Interviewer: What surface does the binder cover on this target, a thioredoxin family protein from Actinoalloteichus?

The target sequence is: MTGLPERVRELAARLLAEPEEDGRPATVALVQLSSTFCAPCRHTRVVLARLARSTPGLRHTELDLGSAPEVGERLRVSRTPTTLVLRADGTEAFRFAGVPKGEALAEALAPLLAPPPPAAGPT

The starting design, a 64-residue minibinder, is: PPYIPEEYYEDIAEDILEGKEKQKAVLKKKGVSTDELEEILELAKNGDYKEAVLAQYRLDAKVQ

Backbone model:
């Protein structure tokens, strides 16, 4: 069961659609679920944006739950920020709430970014 | 609030500036004065990043 709302799957697909400068696909999407007046959301956005800029294959985007409340309901997300870590095939590897520590997150992401993925069917 | 490494204050202040119109719209809908936000934006524009971020966190706590 993929289980992810269509809005999230489409957002991640668009985020990963543009290849890296060397022609390789981006492989991990960070989809941050946020709200407008949310101090830890601001901090998380900055941490994740920095990590994505410095990590080939890693991309970050954000979805405001105020404008997409059905997403929060479907995912049973009760607090912001919550960040979904998605593979290129649209499956969820894991999620976390709150502000991550950048080094710890980078270590958790490393297996997902490892070269090259196993041979898979047609994309 | 968690410890914020010094290097993040400028990035968060830039994020605050980029989101100013969305924040103003939400405050107006809630009937909350935008005076505090304007002060925060001036701090960020002037390079007072830590002060801007800390003031923004206080506003976040009031408005949510």
């Amino acid at each position: 069961m993929t289980g992810l709302p269509e809005r999230v799957r489409e957002l991640a697909a668009r985020l990963l659609a543009e290849p890296e400068e060397d022609g390789r696909p981006a492989t991990v999407a960070l989809v941050q679920l946020s709200s407008t007046f949310c101090a830890p959301c601001r901090h998380t956005r900055v941490v994740l944006a920095r990590l994505a800029r410095s990590t080939p294959g890693l991309r970050h985007t954000e979805l405001d739950l105020g404008s997409a409340p059905e997403v929060g309901e479907r995912l049973r997300v009760s607090r912001t920020p919550t960040t979904l870590v998605l593979r290129a095939d649209g499956t969820e590897a894991f999620r976390f709430a709150g502000v991550p520590k950048g080094e710890a997150l980078a270590e958790a992401l490393a297996p997902l970014l490892a070269p090259p993925p196993p041979a898979a069917g047609p994309t | 609030p968690p410890y914020i490494p010094e290097e993040y204050y400028e990035d968060i202040a830039e994020d605050i500036l980029e989101g100013k119109e969305k924040q103003k719209a939400v405050l107006k809908k809630k009937g909350v004065s935008t005076d505090e936000l304007e002060e925060i934006l001036e701090l960020a524009k002037n390079g007072d990043y830590k002060e801007a971020v800390l003031a923004q966190y206080r506003l976040d706590a009031k408005v949510q």

Designer: It covers a loop bearing the target's Thr36, Phe37 and Cys38, and the adjoining helix from Ala39 to Arg50, using mainly its own first and third helices. All structures and binding effects here are model predictions, and experiments might disagree. Each step makes one swap in the template, the best design so far.

Interviewer: Should Q64N bind worse than the template?

Designer: No, it is predicted to bind about the same. The binder's last residue, Gln64, only grazes the target's Phe37. Asparagine hydrogen-bonds to that residue's backbone, but a bond at a probably mobile chain end may be worth little.

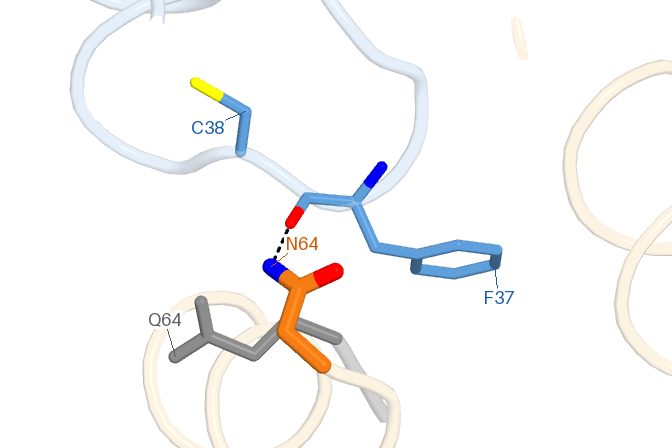
Q64N beside the target's Phe37 and Cys38, with the old side chain gray, the new one orange and target residues blue. In every panel, a dashed line is a polar contact in that particular model; some don't hold up in repeat predictions, and the text doesn't count them.

Interviewer: Does L27E outperform the template?

Designer: No, it is predicted to do far worse. Leu27, in the binder's first helix, lies against the target's Phe37. With glutamate the binder has no reliable modelled placement, plausibly because a charge is costly beside that greasy ring.

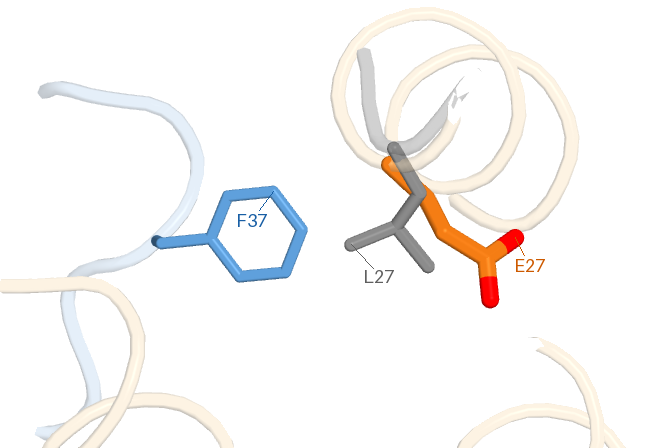
L27E with the target's Phe37.

Interviewer: Evaluate Y8E: better, worse or equivalent?

Designer: Roughly equivalent in the prediction. Tyr8, in the binder's first helix, rests on the target's Val46, Val47 and Arg50. Glutamate trades that packing for a hydrogen bond to the target's His43, which may compensate.

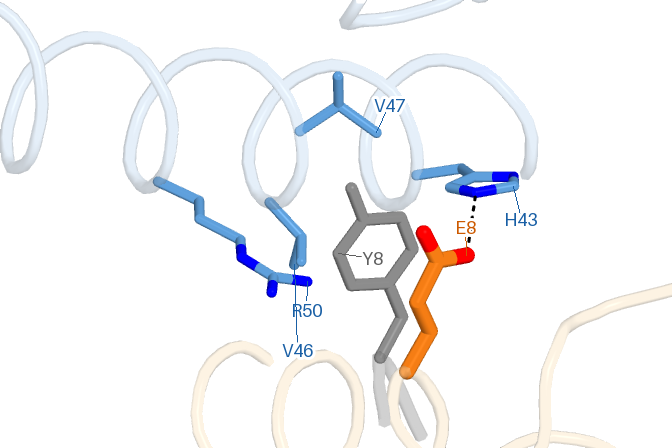
Y8E with the target's His43, Val46, Val47 and Arg50.

Interviewer: Does Q64E reduce the binder's hold?

Designer: No, the computed hold is essentially unaffected. Glutamate, like glutamine, just brushes the target's Phe37, so the binder's tip seems to contribute little. The starting design is still the template.

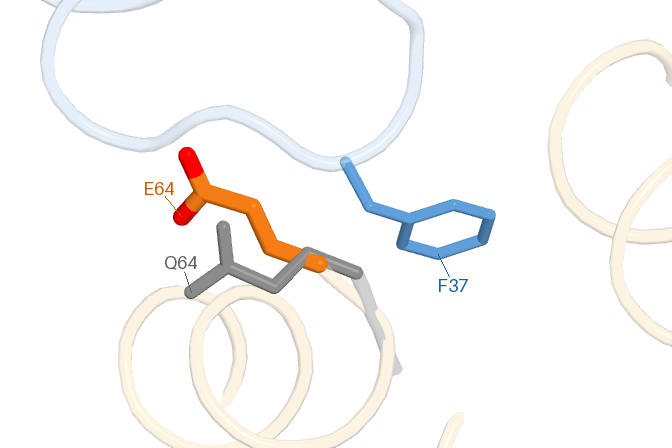
Q64E with the target's Phe37.

Interviewer: Would Q23M hurt the grip?

Designer: No, it is predicted to improve it greatly, and it becomes the template. Gln23, in the binder's first helix, touches the target's Phe37 and hydrogen-bonds to its Arg42. Methionine packs against both and against Thr36, and its flexible, nonpolar chain may suit the ring and the arginine's hydrocarbon stem.

Contacts also shift nearby. The target's Arg42 gains a salt bridge, a backbone hydrogen bond and packing with the binder's Asp15, while losing its salt bridge to Asp60 and its contact with Gln56. The benefit could partly lie in that rearrangement.

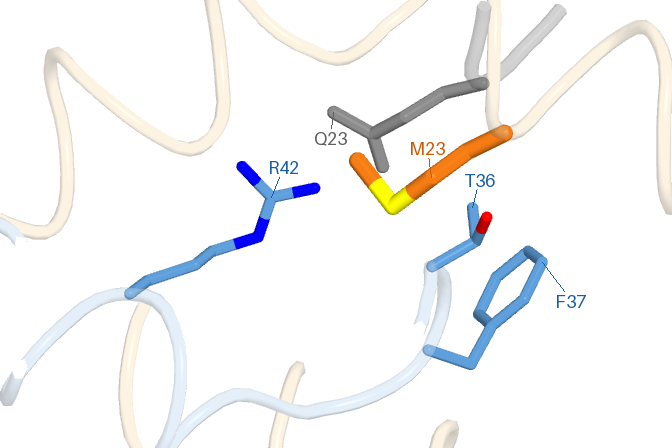
Q23M with the target's Thr36, Phe37 and Arg42.

Interviewer: Would L59N be a gain or a loss?

Designer: A large predicted loss. Leu59, in the binder's third helix, sits against the target's Phe37, while polar asparagine hardly reaches it. The ring apparently needs nonpolar cover from this helix too.

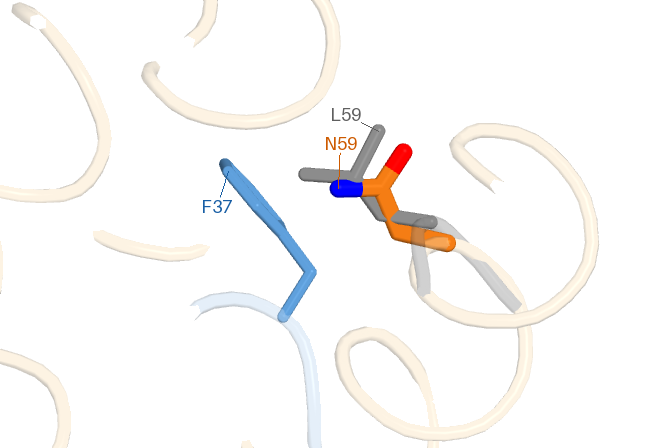
L59N with the target's Phe37.

Interviewer: Should V26Y bind worse than the template?

Designer: Yes, it is expected to bind worse. Valine and tyrosine at this spot in the binder's first helix both touch the target's Thr36 and Phe37. The contacts don't explain the drop, though the bigger ring may be awkward to fit.

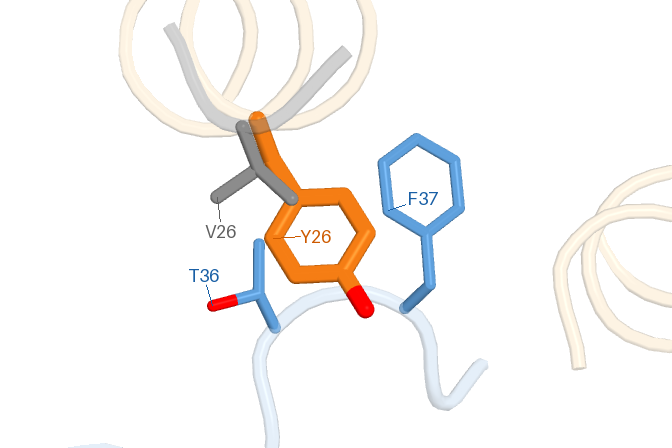
V26Y with the target's Thr36 and Phe37.

Interviewer: Is it fair to say Q56F outperforms the template?

Designer: Yes, it does in the prediction, and it joins Met23 in the new template. Gln56, in the binder's third helix, by now rests only on the target's Ala39. Phenylalanine spans Phe37, Ala39 and Arg42, probably offering a broad nonpolar face that suits all three.

Elsewhere, the binder's Tyr57 gains a hydrogen bond to the target's His43, and its Pro2 and Ile12 reach the target's Val99 and Val46, respectively. The binder's Tyr8 leaves Val46, and its Lys22 loses the target's Thr36 and Asp64.

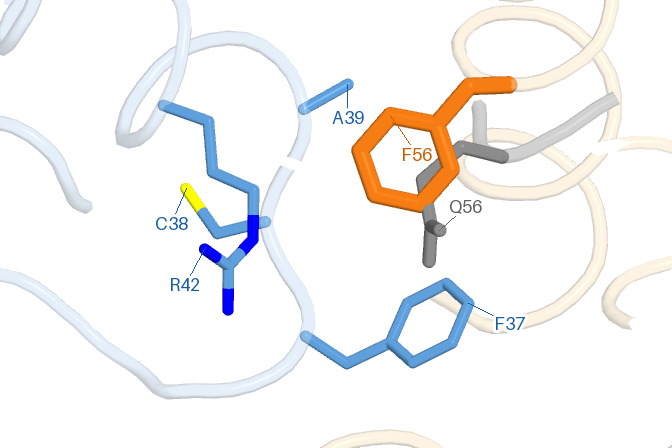
Q56F with the target's Phe37, Cys38, Ala39 and Arg42.

Interviewer: How does E7K rate: better, worse or equivalent?

Designer: About equivalent, as modelled. Glu7, in the binder's first helix, makes a backbone hydrogen bond with the target's Arg50. Lysine instead lies against that arginine, bringing like charges close. Its packing, plus renewed contact between the binder's Tyr8 and the target's Val46, may offset the repulsion.

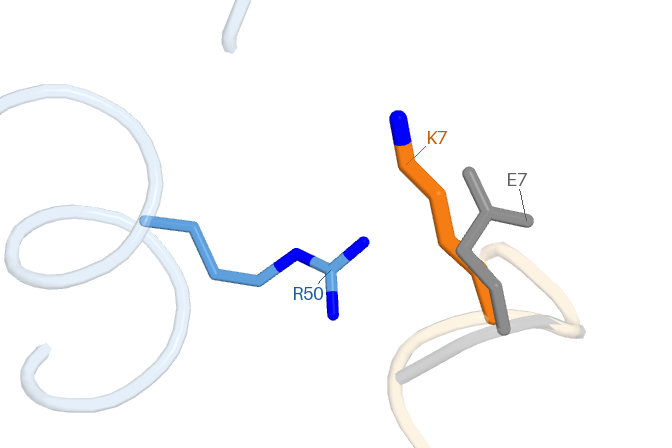
E7K with the target's Arg50.

Interviewer: Does F56H loosen the hold?

Designer: Yes, the predicted hold weakens. Histidine still touches the target's Phe37 and Ala39, but hydrogen-bonds to Arg42 where phenylalanine packs against it. The contacts that the binder's Pro2, Ile12 and Tyr57 gained with Phe56 disappear, though others form. Since glutamine also trails phenylalanine, I infer that this site prefers a nonpolar ring.

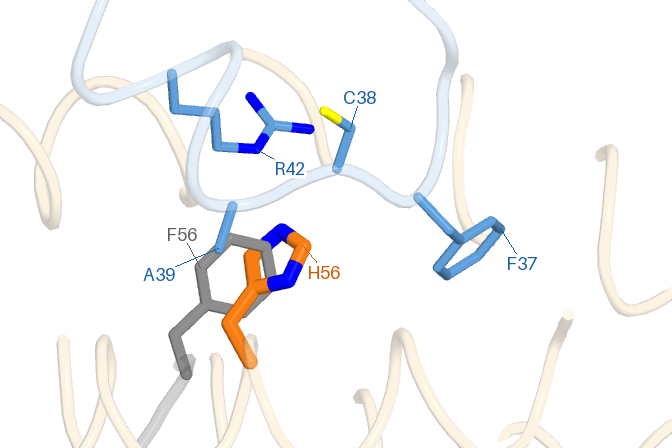
F56H with the target's Phe37, Cys38, Ala39 and Arg42.

Interviewer: Would Y8W harm the grip?

Designer: Yes, it is expected to weaken it. Tryptophan keeps tyrosine's contacts with the target's Val47 and Arg50 and adds Val46, but the backbone hydrogen bond between the binder's Glu7 and Arg50 goes. The extra bulk may nudge this end of the helix out of place.

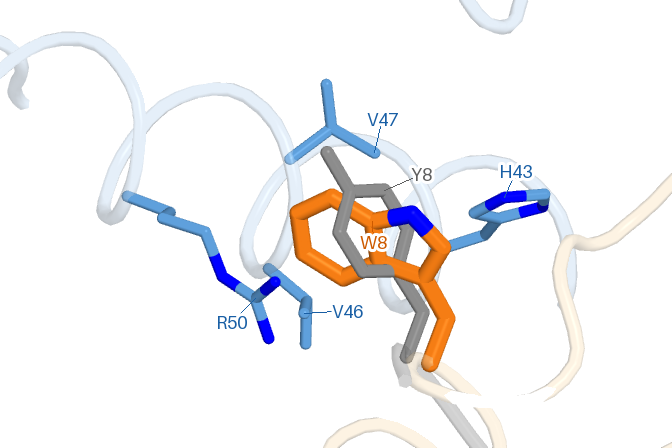
Y8W with the target's His43, Val46, Val47 and Arg50.

Interviewer: Is going back with M23Q a gain or a loss?

Designer: Neither, in the prediction. Like methionine, glutamine now packs on the target's Phe37 and Arg42, and it adds a hydrogen bond to the arginine. Methionine's earlier advantage seems to depend on its surroundings, and the binder's Phe56, which covers the same pair, may have made it dispensable. The template keeps Met23.

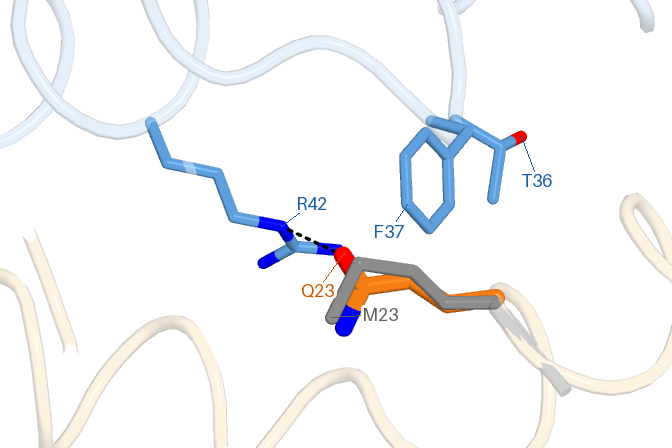
M23Q with the target's Thr36, Phe37 and Arg42.

Interviewer: Should V63I bind worse than the template?

Designer: No, predicted binding is about level. Valine and isoleucine, at the end of the binder's third helix, both lean on the target's Phe37. The extra carbon appears to add nothing useful.

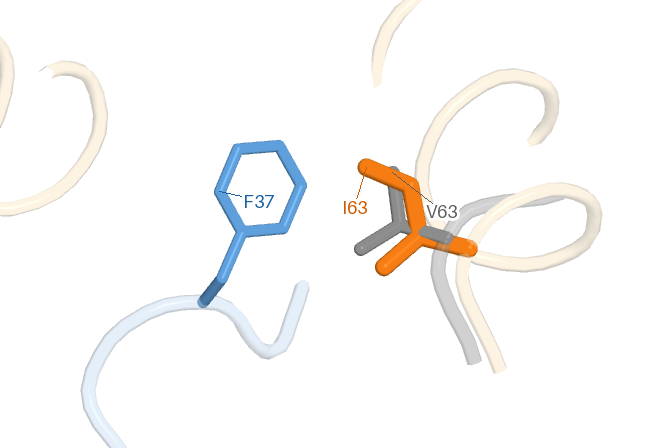
V63I with the target's Phe37.

Interviewer: Does I12A beat the template?

Designer: No, it is predicted to fall far behind. Ile12, in the binder's first helix, nestles against the target's His43 and Val46. With alanine, no dependable bound arrangement emerges, suggesting that the larger side chain anchors one helix to the other.

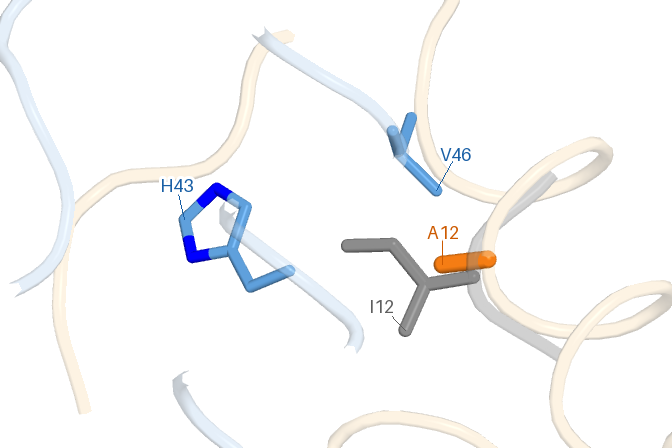
I12A with the target's His43 and Val46.

Interviewer: Evaluate L37F for me: better, worse or equivalent?

Designer: Equivalent, as far as the prediction goes. The binder's Leu37, in its second helix, scarcely meets the target's Phe37. Phenylalanine does pack against it, and the binder's Val26 regains contact there too, but that ring may already be covered well enough.

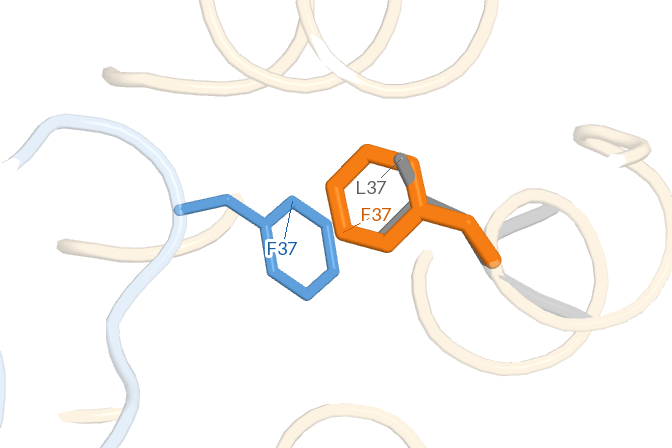
The binder's L37F with the target's Phe37.

Interviewer: Does Y8K lessen the hold?

Designer: Yes, the computed hold drops sharply. Lysine loses tyrosine's contact with the target's Val47 and sets a positive charge against Arg50, which also loses its backbone hydrogen bond with the binder's Glu7. Glutamate was tolerated here in the starting design, so charge repulsion is a likelier culprit than the missing ring alone.

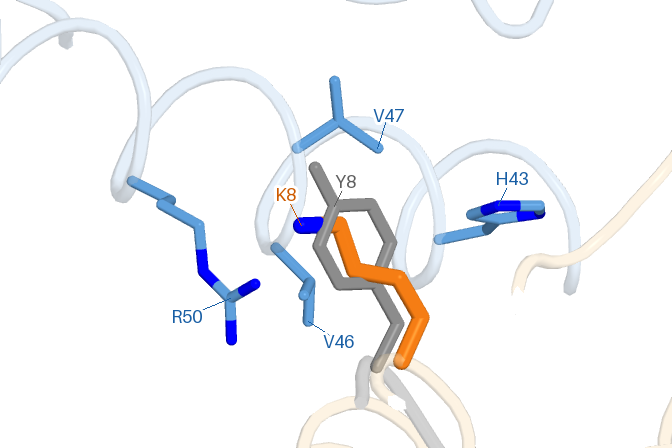
Y8K with the target's His43, Val46, Val47 and Arg50.

Interviewer: Would M23W hurt the grip?

Designer: No, predicted binding holds steady. Tryptophan keeps methionine's contacts with the target's Phe37 and Arg42 and adds Thr36. Arg42 gains contact with the binder's Ile12 but loses its packing with Phe56 and Asp15, along with the backbone hydrogen bond to Asp15, so the changes may cancel.

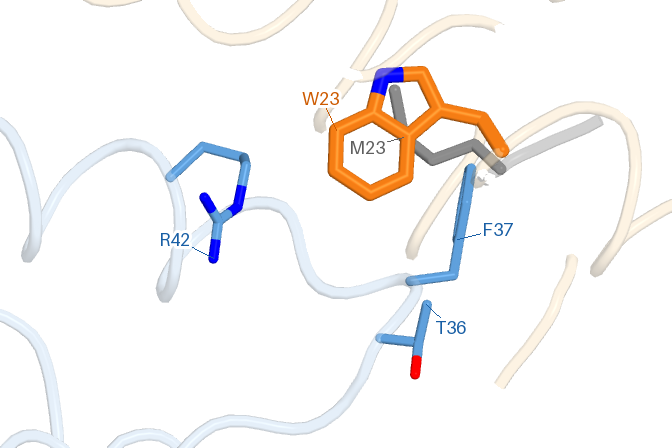
M23W with the target's Thr36, Phe37 and Arg42.

Interviewer: Which design comes out best overall?

Designer: The one carrying Q23M and Q56F. It is predicted to bind far better than the starting design, and its interface is modelled with confidence.

Its sequence is: PPYIPEEYYEDIAEDILEGKEKMKAVLKKKGVSTDELEEILELAKNGDYKEAVLAFYRLDAKVQ

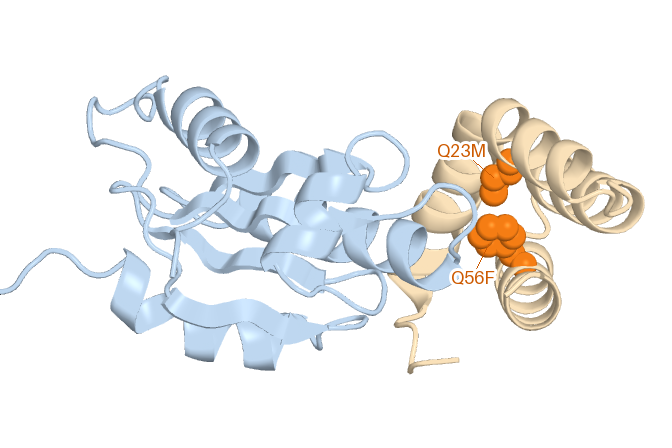
The final complex, with the target pale blue, the binder pale orange and the side chains that differ from the start as orange spheres.

Interviewer: What does this target want from a binder?

Designer: The predictions favor nonpolar cover around the target's Phe37, from the binder's Leu27, Leu59 and Phe56, with the last also reaching Ala39 and Arg42. Once Phe56 is present, binder position 23 accepts methionine, glutamine or tryptophan, and position 63 takes valine or isoleucine.

Along the target's helix, they favor a substantial hydrophobic residue like the binder's Ile12 against His43 and Val46. The best design also pairs its Asp15 with the target's Arg42 and Arg45, and its Asp11 with Arg50, though no swap tests those salt bridges.

On the binder, the predictions argue against glutamate at 27, polar residues at 56 and 59, shrinking 12 to alanine, tyrosine at 26, and lysine or tryptophan at 8. Added contacts at the fringe, as at binder positions 37 and 64, bring no predicted gain.